# Reshaping a minibinder for bacterial phosphoheptose isomerase

The surface we are covering on bacterial phosphoheptose isomerase brings together short helical stretches, their neighbouring loops and the end of the chain. It offers a mix of hydrophobic side chains, charges and exposed backbone. Our binder has 66 residues and lays two helices and a connecting loop across it.

Here is the target: MSASPQDLLREAETRLERLTADAQNGALDAAIDLLVTALRDGGVIQAFGTGHSEAFAMEIAGRAGGLIPTNRIALRDIVLHGERPADVLTGSLEREPWVVDELMAVSPVTENDVFVIASNSGVNGSIVGVALWAKEHGHKVIAVTSLEHTARVEPKHPSGKRLSEIADVVIDNLAPYGDSTLQVTETISAGAISSITAAFIAQLLTLGVARTLAEAGEVPPMYISANIPGGDEHNAALEARYLDRLRRGA

And here is the starting binder: MSLQDRLDKKLAKARKEYREYKKKMGRSAFFNPDPNNKKMQRLWRKWQFWADLVLAYIYLKQFLFS

Computed backbone of the complex, before any changes:
């Protein structure tokens, strides 16, 4: 039985090294170009994920060291910003295509926005439904998904499509089918990897956007630390340029 | 009335108060609170407080009864 901390480190290291090498060879260039184009046009990055993939949206949107023109879309928004009672927030809500119209009605999306959607399976009704909604409304979609996992599960959305078939750009998070990388016992596995690799991809995309803008002589629209003199003013000035289009908090 | 119903109503009331005040001040419902407007800041924090309680309650309820 070899499910040590070192084994987990090796699983993560191998995947992060692969993602880095792929990025250096241009594998993320198409996604970065979509993000940069949206930002140059005055758009906002709309990040969406459900379940543990919501962490990817948190890594993109509204964090220190991240891009300012970003929003996190979350299923709970139909309660917090909409009119649904809280009891709709069940574990099965992510499977429901009906949630999409209500979710998007309360989401601050404008014409130049780009979507980044994370889902390991890429088959749940809300995930596929938001991607379809975005395409129908003229937005580009970047998917972060497990190509191995999505290939081995059946579509669940009425369209018969999975996220990877809708998105303009697909980024493989290198997670295996079922996400677990380590066998602990004959029947128990652990070492879920998809959130680790997705967070790294989020930072590779953020870095790529910032670097592309900086190399072009533009000032990347990044949060800076509130502890640096002038940081609060910098962040507030940049947020103000987007007026009503940025959502922070609930 | 259930605890969930009471929490839902508190959240809805706080959300409405914030949105109505923000609208009176010439801002859309989606704007972050004006950092120089103490009443807007207080109403926003009240909304966030009830949002946090609603989420904490429903996730605890799902954990206990799932």
């Amino acid at each position: 039985m070899s499910a040590s901390p070192q084994d987990l480190l090796r699983e993560a290291e191998t995947r992060l090294e692969r993602l880095t090498a792929d990025a250096q060879n241009g594998a993320l260039d198409a996604a970065i170009d979509l993000l940069v184009t949206a930002l140059r046009d005055g758009g906002v990055i709309q990040a969406f994920g459900t379940g543990h993939s919501e962490a990817f949206a948190m890594e993109i949107a509204g964090r220190a060291g991240g891009l300012i023109p970003t929003n996190r879309i979350a299923l709970r928004d139909i309660v917090l910003h909409g009119e649904r009672p809280a009891d709709v927030l069940t574990g099965s809500l992510e499977r429901e295509p009906w949630v999409v119209d209500e979710l998007m009605a309360v989401s601050p999306v404008t014409e130049n926005d780009v979507f980044v959607i994370a889902s390991n399976s890429g088959v749940n009704g809300s995930i596929v439904g938001v991607a379809l909604w975005a395409k129908e409304h003229g937005h580009k979609v970047i998917a972060v998904t497990s190509l191995e996992h999505t290939a081995r599960v059946e579509p669940k959305h009425p369209s018969g499509k999975r996220l990877s078939e809708i998105a303009d750009v697909v980024i493989d998070n290198l997670a295996p089918y079922g996400d677990s990388t380590l066998q602990v016992t004959e029947t128990i596995s652990a070492g879920a990897i998809s959130s680790i690799t997705a967070a790294f991809i989020a930072q590779l995309l953020t870095l790529g956007v910032a670097r592309t803008l900086a190399e072009a002589g533009e000032v990347p629209p990044m949060y800076i630390s509130a502890n640096i003199p002038g940081g609060d003013e910098h962040n507030a000035a940049l947020e103000a340029r987007y007026l009503d289009r940025l959502r922070r908090g609930a | 009335m259930s605890l969930q119903d009471r929490l839902d109503k508190k959240l809805a009331k706080a959300r409405k108060e914030y949105r109505e005040y923000k609208k009176k001040m010439g801002r859309s419902a989606f704007f972050n609170p004006d950092p120089n407007n103490k009443k807007m800041q207080r109403l926003w924090r009240k909304w966030q407080f009830w949002a946090d309680l609603v989420l904490a309650y429903i996730y605890l309820k799902q954990f206990l009864f799932s």

Every structure and effect we discuss comes from a computer's prediction of the interface, with nothing measured. Each round mutates the working design, the best binder so far, and is judged against it. Mutated residues always belong to the binder, and the residues they touch to the target.

## R to F at position 15, F to N at position 31

R15, on the first helix, hydrogen-bonds to the backbone of the target's V79, L80 and G82, rests against H81 and forms a salt bridge with E83. F31, in the loop, grazes D244.

The modelled interface deteriorates sharply, and the binder has no reliable placement. Phenylalanine cannot supply arginine's polar bonds, but either mutation could be responsible.

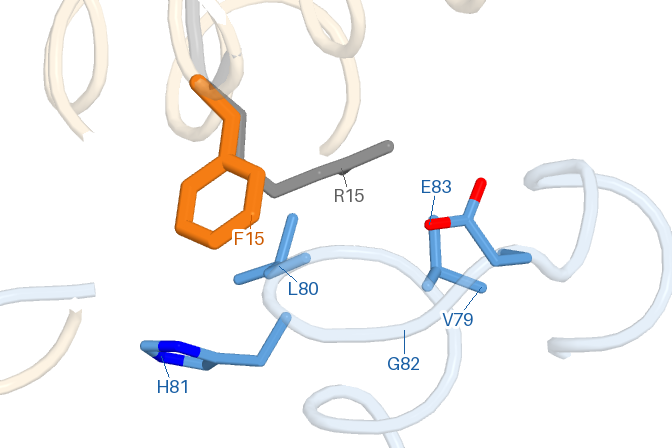
R to F at position 15 beside target residues V79 to E83, with the old side chain gray, the new one orange and the target blue. Dashes in these pictures mark polar contacts in a single prediction; the text goes by what most predictions agree on, which may be fewer bonds.

## S to T at position 2, I to H at position 58

S2 has no lasting contact, while I58, on the second helix, leans on the target's A86.

This pair comes out ahead in the prediction and becomes the working design. T2 stays uninvolved, but H58 contacts A86, D87 and L89 and hydrogen-bonds to the backbone of A86 and L89. A ring that can both pack and bond is the likelier source of the gain.

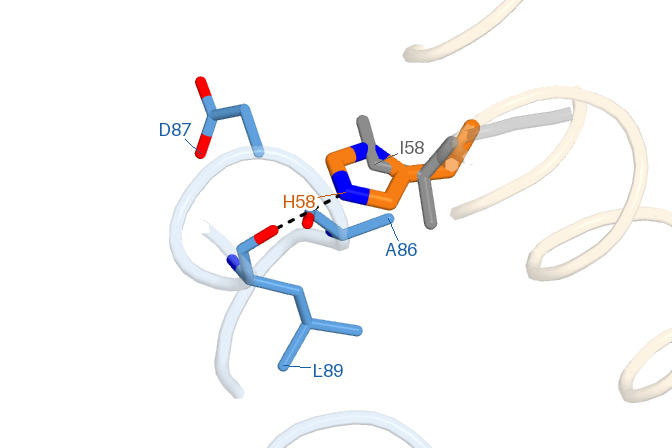
I to H at position 58, with target A86, D87 and L89.

## K to R at position 22, N to S at position 32, W to Y at position 47

K22, on the first helix, has no regular partner. Loop residue N32 touches the target's R248, and W47, on the second helix, lies against H81.

Predicted affinity increases, so we carry all three forward. R22 forms a salt bridge with D244, S32 bonds to the backbone of L246 and R248, and Y47 bonds to H81 and the L80 backbone. The binder's R27 also pairs with D244, and its F30 bonds with R247 through the backbone. These polar links probably help, though we cannot apportion the credit.

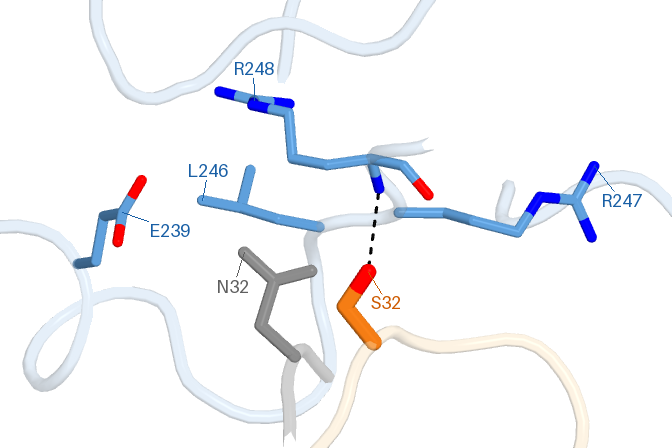
N to S at position 32, with target E239, L246, R247 and R248.

## R to A at position 15

Here a single mutation trims away the side chain that engages the target's V79 through E83.

The change is predicted to be neutral, and we keep arginine. A15 merely brushes L80, while the binder's F30 picks up H81. Apparently arginine's many bonds are dispensable in this design.

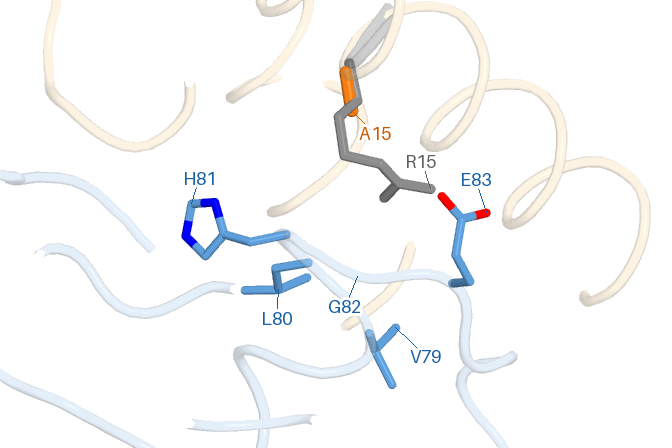
R to A at position 15, with target V79 to E83.

## R to Y at position 15, F to Y at position 30

R15 holds that same stretch. F30, in the loop, sits against the target's V106 and makes its backbone bond to R247.

The variant falls far behind in the prediction, with no convincing binding mode. Since alanine is tolerated at 15, I would suspect an ill-fitting ring there, or a hydroxyl near hydrophobic V106.

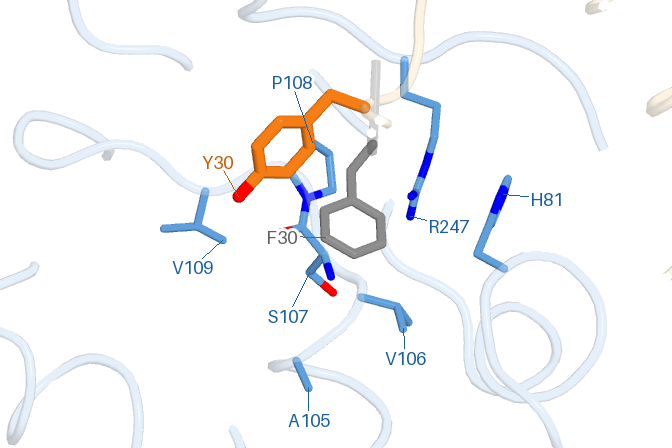
F to Y at position 30, with target H81, A105 to V109 and R247.

## R to W at position 27, F to Y at position 31, Y to F at position 59

Loop residue R27 pairs with the target's D244, and F31 now nestles among P108, D244, R245 and L246. Y59, on the second helix, skims L89.

These mutations are expected to reduce affinity greatly. W27 and F59 hold no stable contacts, Y31 moves to R248, and the binder's R22 also loses D244. The loop seems to have slipped from its seat.

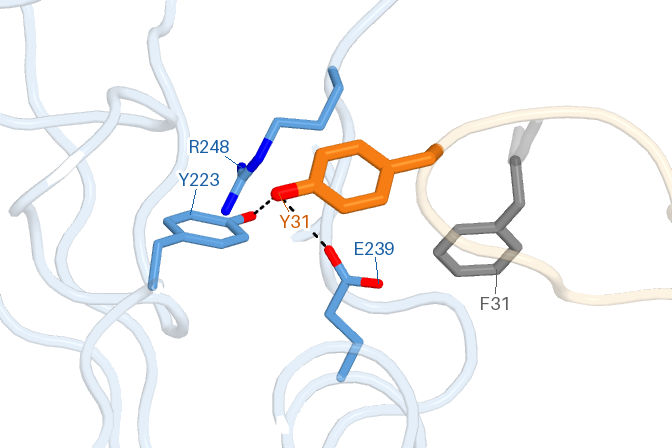
F to Y at position 31, with target Y223, E239 and R248.

## R to E at position 15, Q to E at position 48, H to Y at position 58

R15 pairs with the target's E83. On the second helix, Q48 bonds to the A250 backbone and H58 to that of A86 and L89.

The combination is predicted to be strongly deleterious, leaving the binder's position uncertain. E15 may repel E83, and E48 the chain's terminal carboxylate, though neither is tested alone.

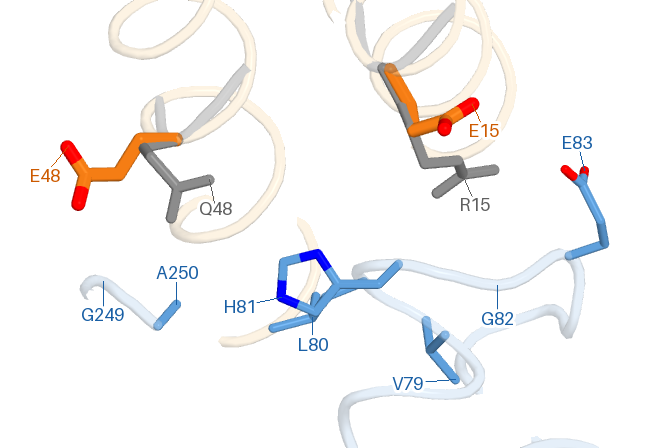
R to E at position 15 and Q to E at position 48, with target V79 to E83, G249 and A250.

## R to H at position 27, Y to L at position 47

R27 has its salt bridge to the target's D244, and Y47 its hydrogen bonds to L80 and H81.

Predicted affinity decreases. H27 touches L243 and hydrogen-bonds to D244, but L47 only grazes L80. Giving up a charge pair and tyrosine's bonds plausibly outweighs the packing gained elsewhere.

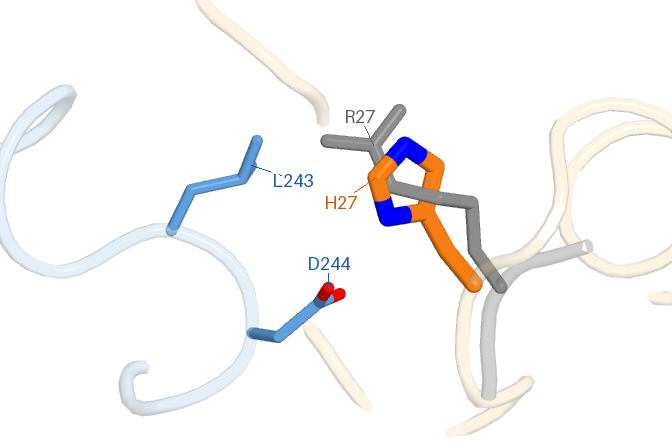
R to H at position 27, with target L243 and D244.

## R to W at position 19, Y to D at position 47, H to Q at position 58

R19, on the first helix, bonds to the backbone of the target's H81. Y47 holds L80 and H81, and H58 holds A86 and L89.

The modelled interface deteriorates badly, and no dependable arrangement emerges. Disturbing both helices at once may remove too much support.

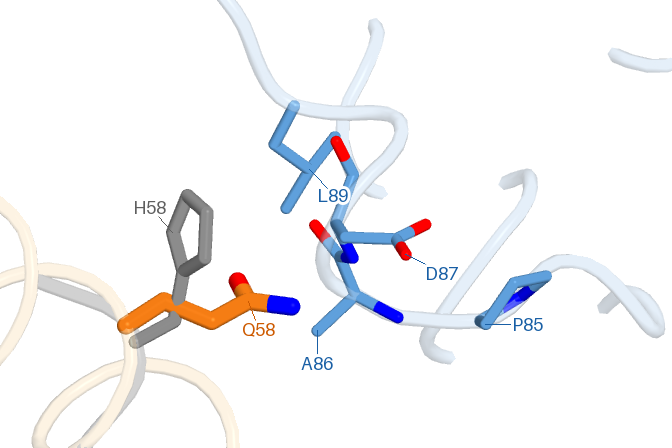
H to Q at position 58, with target P85, A86, D87 and L89.

## R to P at position 22

R22 reaches from the first helix to pair with the target's D244.

Predicted affinity drops steeply. P22 finds no partner, and the binder's F30 loses its bond to R247. Beyond removing the salt bridge, proline probably distorts the helix leading into the loop.

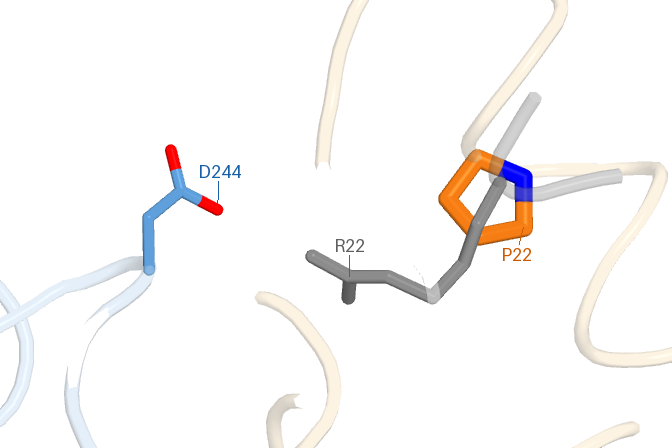
R to P at position 22, with target D244.

## R to H at position 15, R to I at position 27, W to T at position 44

R15 and R27 pair with the target's E83 and D244, respectively. W44, on the second helix, lies against R247.

This trio comes out far behind in the prediction, without a trustworthy pose. The cost may combine lost charge, lost aromatic packing and an awkward ring at 15.

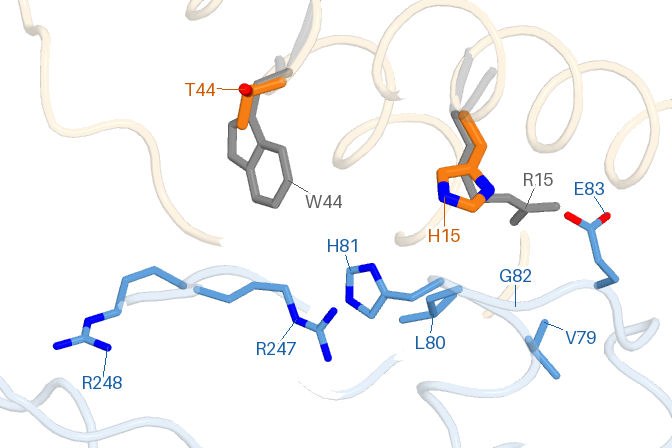
R to H at position 15 and W to T at position 44, with target V79 to E83, R247 and R248.

## D to N at position 8, L to F at position 11, F to G at position 30

On the first helix, D8 bonds to the backbone of the target's A86 and L11 touches L80. F30 covers V106.

The set is predicted to be deleterious. N8 lets go, F11 still meets L80, and G30 keeps the backbone bond to R247 but leaves V106. That missing hydrophobic contact is one plausible cause.

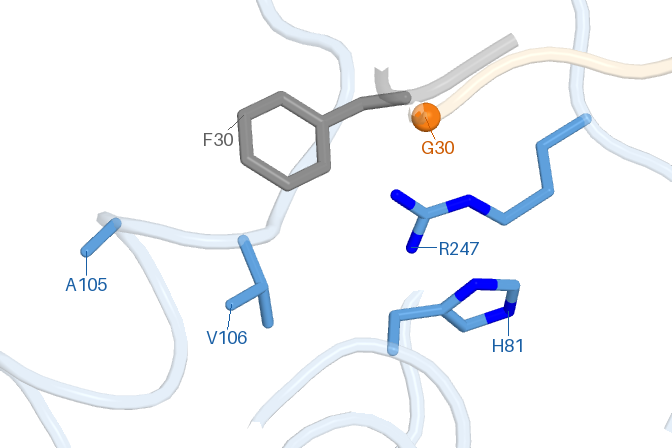
F to G at position 30, with target H81, A105, V106 and R247.

## S to D at position 32, Y to V at position 59

S32 bonds to the backbone of the target's L246 and R248, while Y59 hardly reaches L89.

Predicted affinity is essentially unchanged, so the working design stands. D32 preserves those bonds, adds one to G249 and packs against R247 and R248; V59 has no steady partner. The extra contacts bring no evident net benefit.

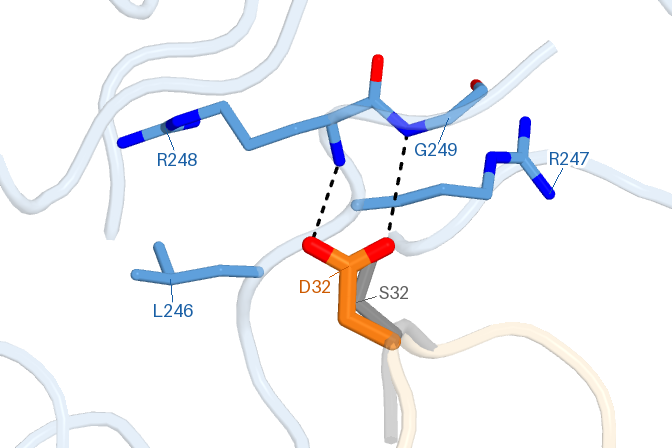
S to D at position 32, with target L246 to G249.

## F to L at position 30

F30 contributes side-chain packing on the target's V106 and a backbone bond to R247.

The mutation is expected to enhance affinity, and it joins the working design. L30 retains both contacts and adds P108, although the binder's Q4 and D8 loosen from A86. A branched aliphatic side chain seems to fit this hydrophobic patch better than a flat ring.

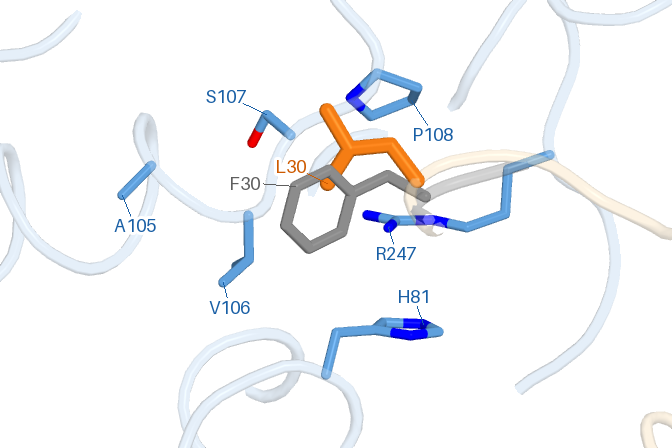
F to L at position 30, with target H81, A105 to P108 and R247.

## D to Q at position 8, S to D at position 32, Q to H at position 48

D8 now just skims the target's P85 and A86. S32 bonds to L246 and R248, and Q48 to A250.

The modelled interface deteriorates. Q8 bonds to A86 and D32 keeps serine's links, but H48 loses the A250 bond. The binder's R19 also leaves a salt bridge with E83 and approaches the like-charged R247. Since D32 appears tolerated earlier, suspicion leans toward the other mutations.

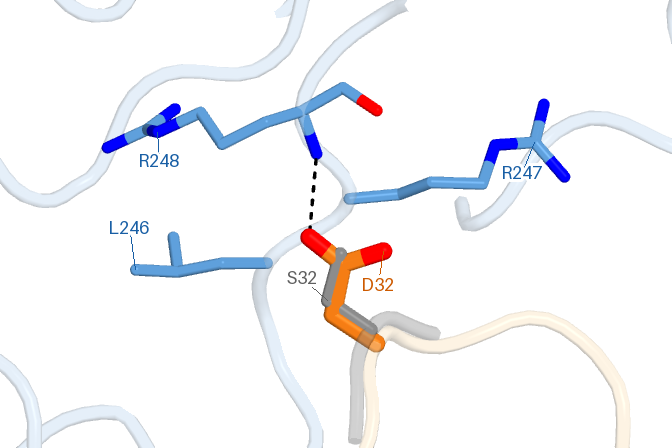
S to D at position 32, with target L246, R247 and R248.

## D to Y at position 8, A to K at position 12

D8 lightly touches the target's P85 and A86, and A12, also on the first helix, has no consistent contact.

The pair comes out behind in the prediction. Y8 bonds to the backbone of E83 and R84 and packs on R84 and P85, while K12 grazes E83. The binder's R19 loses its salt bridge to E83, which may offset those gains.

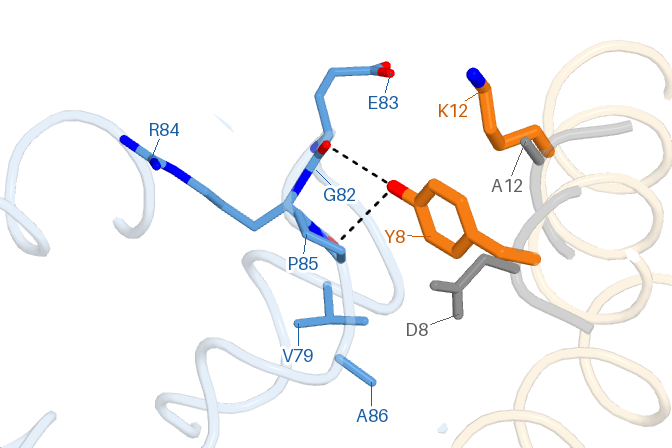
D to Y at position 8 and A to K at position 12, with target V79 and G82 to A86.

## R to Y at position 27, F to R at position 31, H to I at position 58

R27 engages the target's L243 and D244, F31 sits between P108 and D244 to L246, and H58 holds A86 and L89.

Predicted affinity decreases substantially. Y27 barely reaches D244, R31 occupies phenylalanine's site and bonds to the D244 backbone, and I58 packs without hydrogen bonding. Lost polar links and a charge placed near the target's R245 could all contribute.

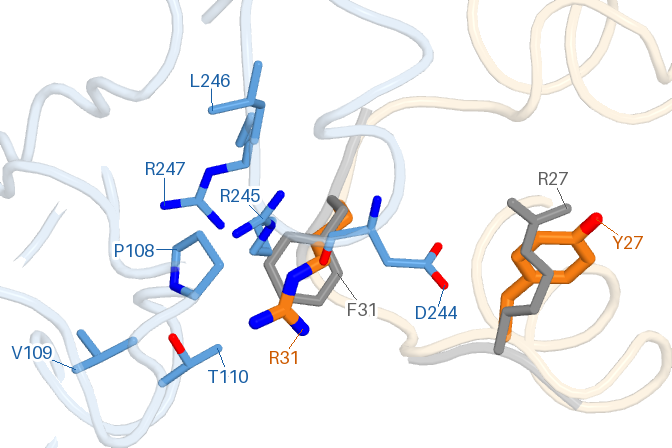
F to R at position 31 and R to Y at position 27, with target P108 to T110 and D244 to R247.

## Q to K at position 48, V to A at position 54

Q48 bonds to the backbone of the target's A250. V54, on the same helix, brushes V79 and A86.

The mutations are predicted to be severely deleterious. K48 touches A250 without bonding, A54 only skims A86, and the binder's L11 and W44 lose L80 and R247. The helices may have shifted, but these modest changes do not fully explain so large a drop.

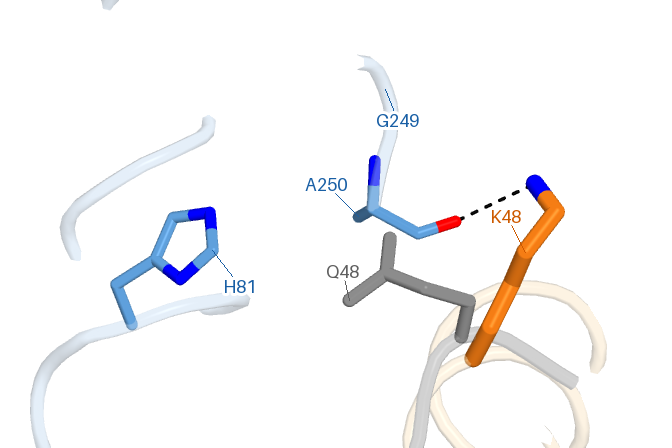
Q to K at position 48, with target H81, G249 and A250.

## What this target wants

Our best design is the one reached with F to L at position 30, which also carries T2, R22, S32, Y47 and H58. It comes out far ahead of the start in the prediction, with a confidently modelled interface.

Its sequence is: MTLQDRLDKKLAKARKEYREYRKKMGRSALFSPDPNNKKMQRLWRKYQFWADLVLAYHYLKQFLFS

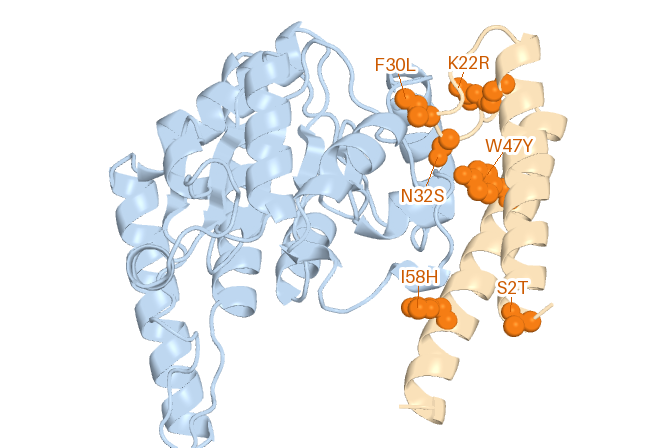
The final complex, with the target pale blue, the binder pale orange and side chains that differ from the start as orange spheres.

The predictions favor a loop with leucine at 30 against the target's V106 and P108, phenylalanine at 31 beside it, and a small polar residue at 32 along the tail's backbone. They favor arginines at 22 and 27 facing the target's D244, and at 19 facing E83.

Along the helices, the preferred design packs binder L11, A51 and L55 against the target's L80, and W44 against R247. It also uses side chains that can hydrogen-bond: tyrosine at 47 for L80 and H81, glutamine at 48 for A250, and histidine at 58 for L89. Position 15 accepts arginine or alanine.

The clearest thing to avoid is proline at 22. Rings or an acid at 15, and replacements at 27, 31 or 48, also accompany predicted losses, though always alongside other mutations. Extra contacts alone do not guarantee a better prediction.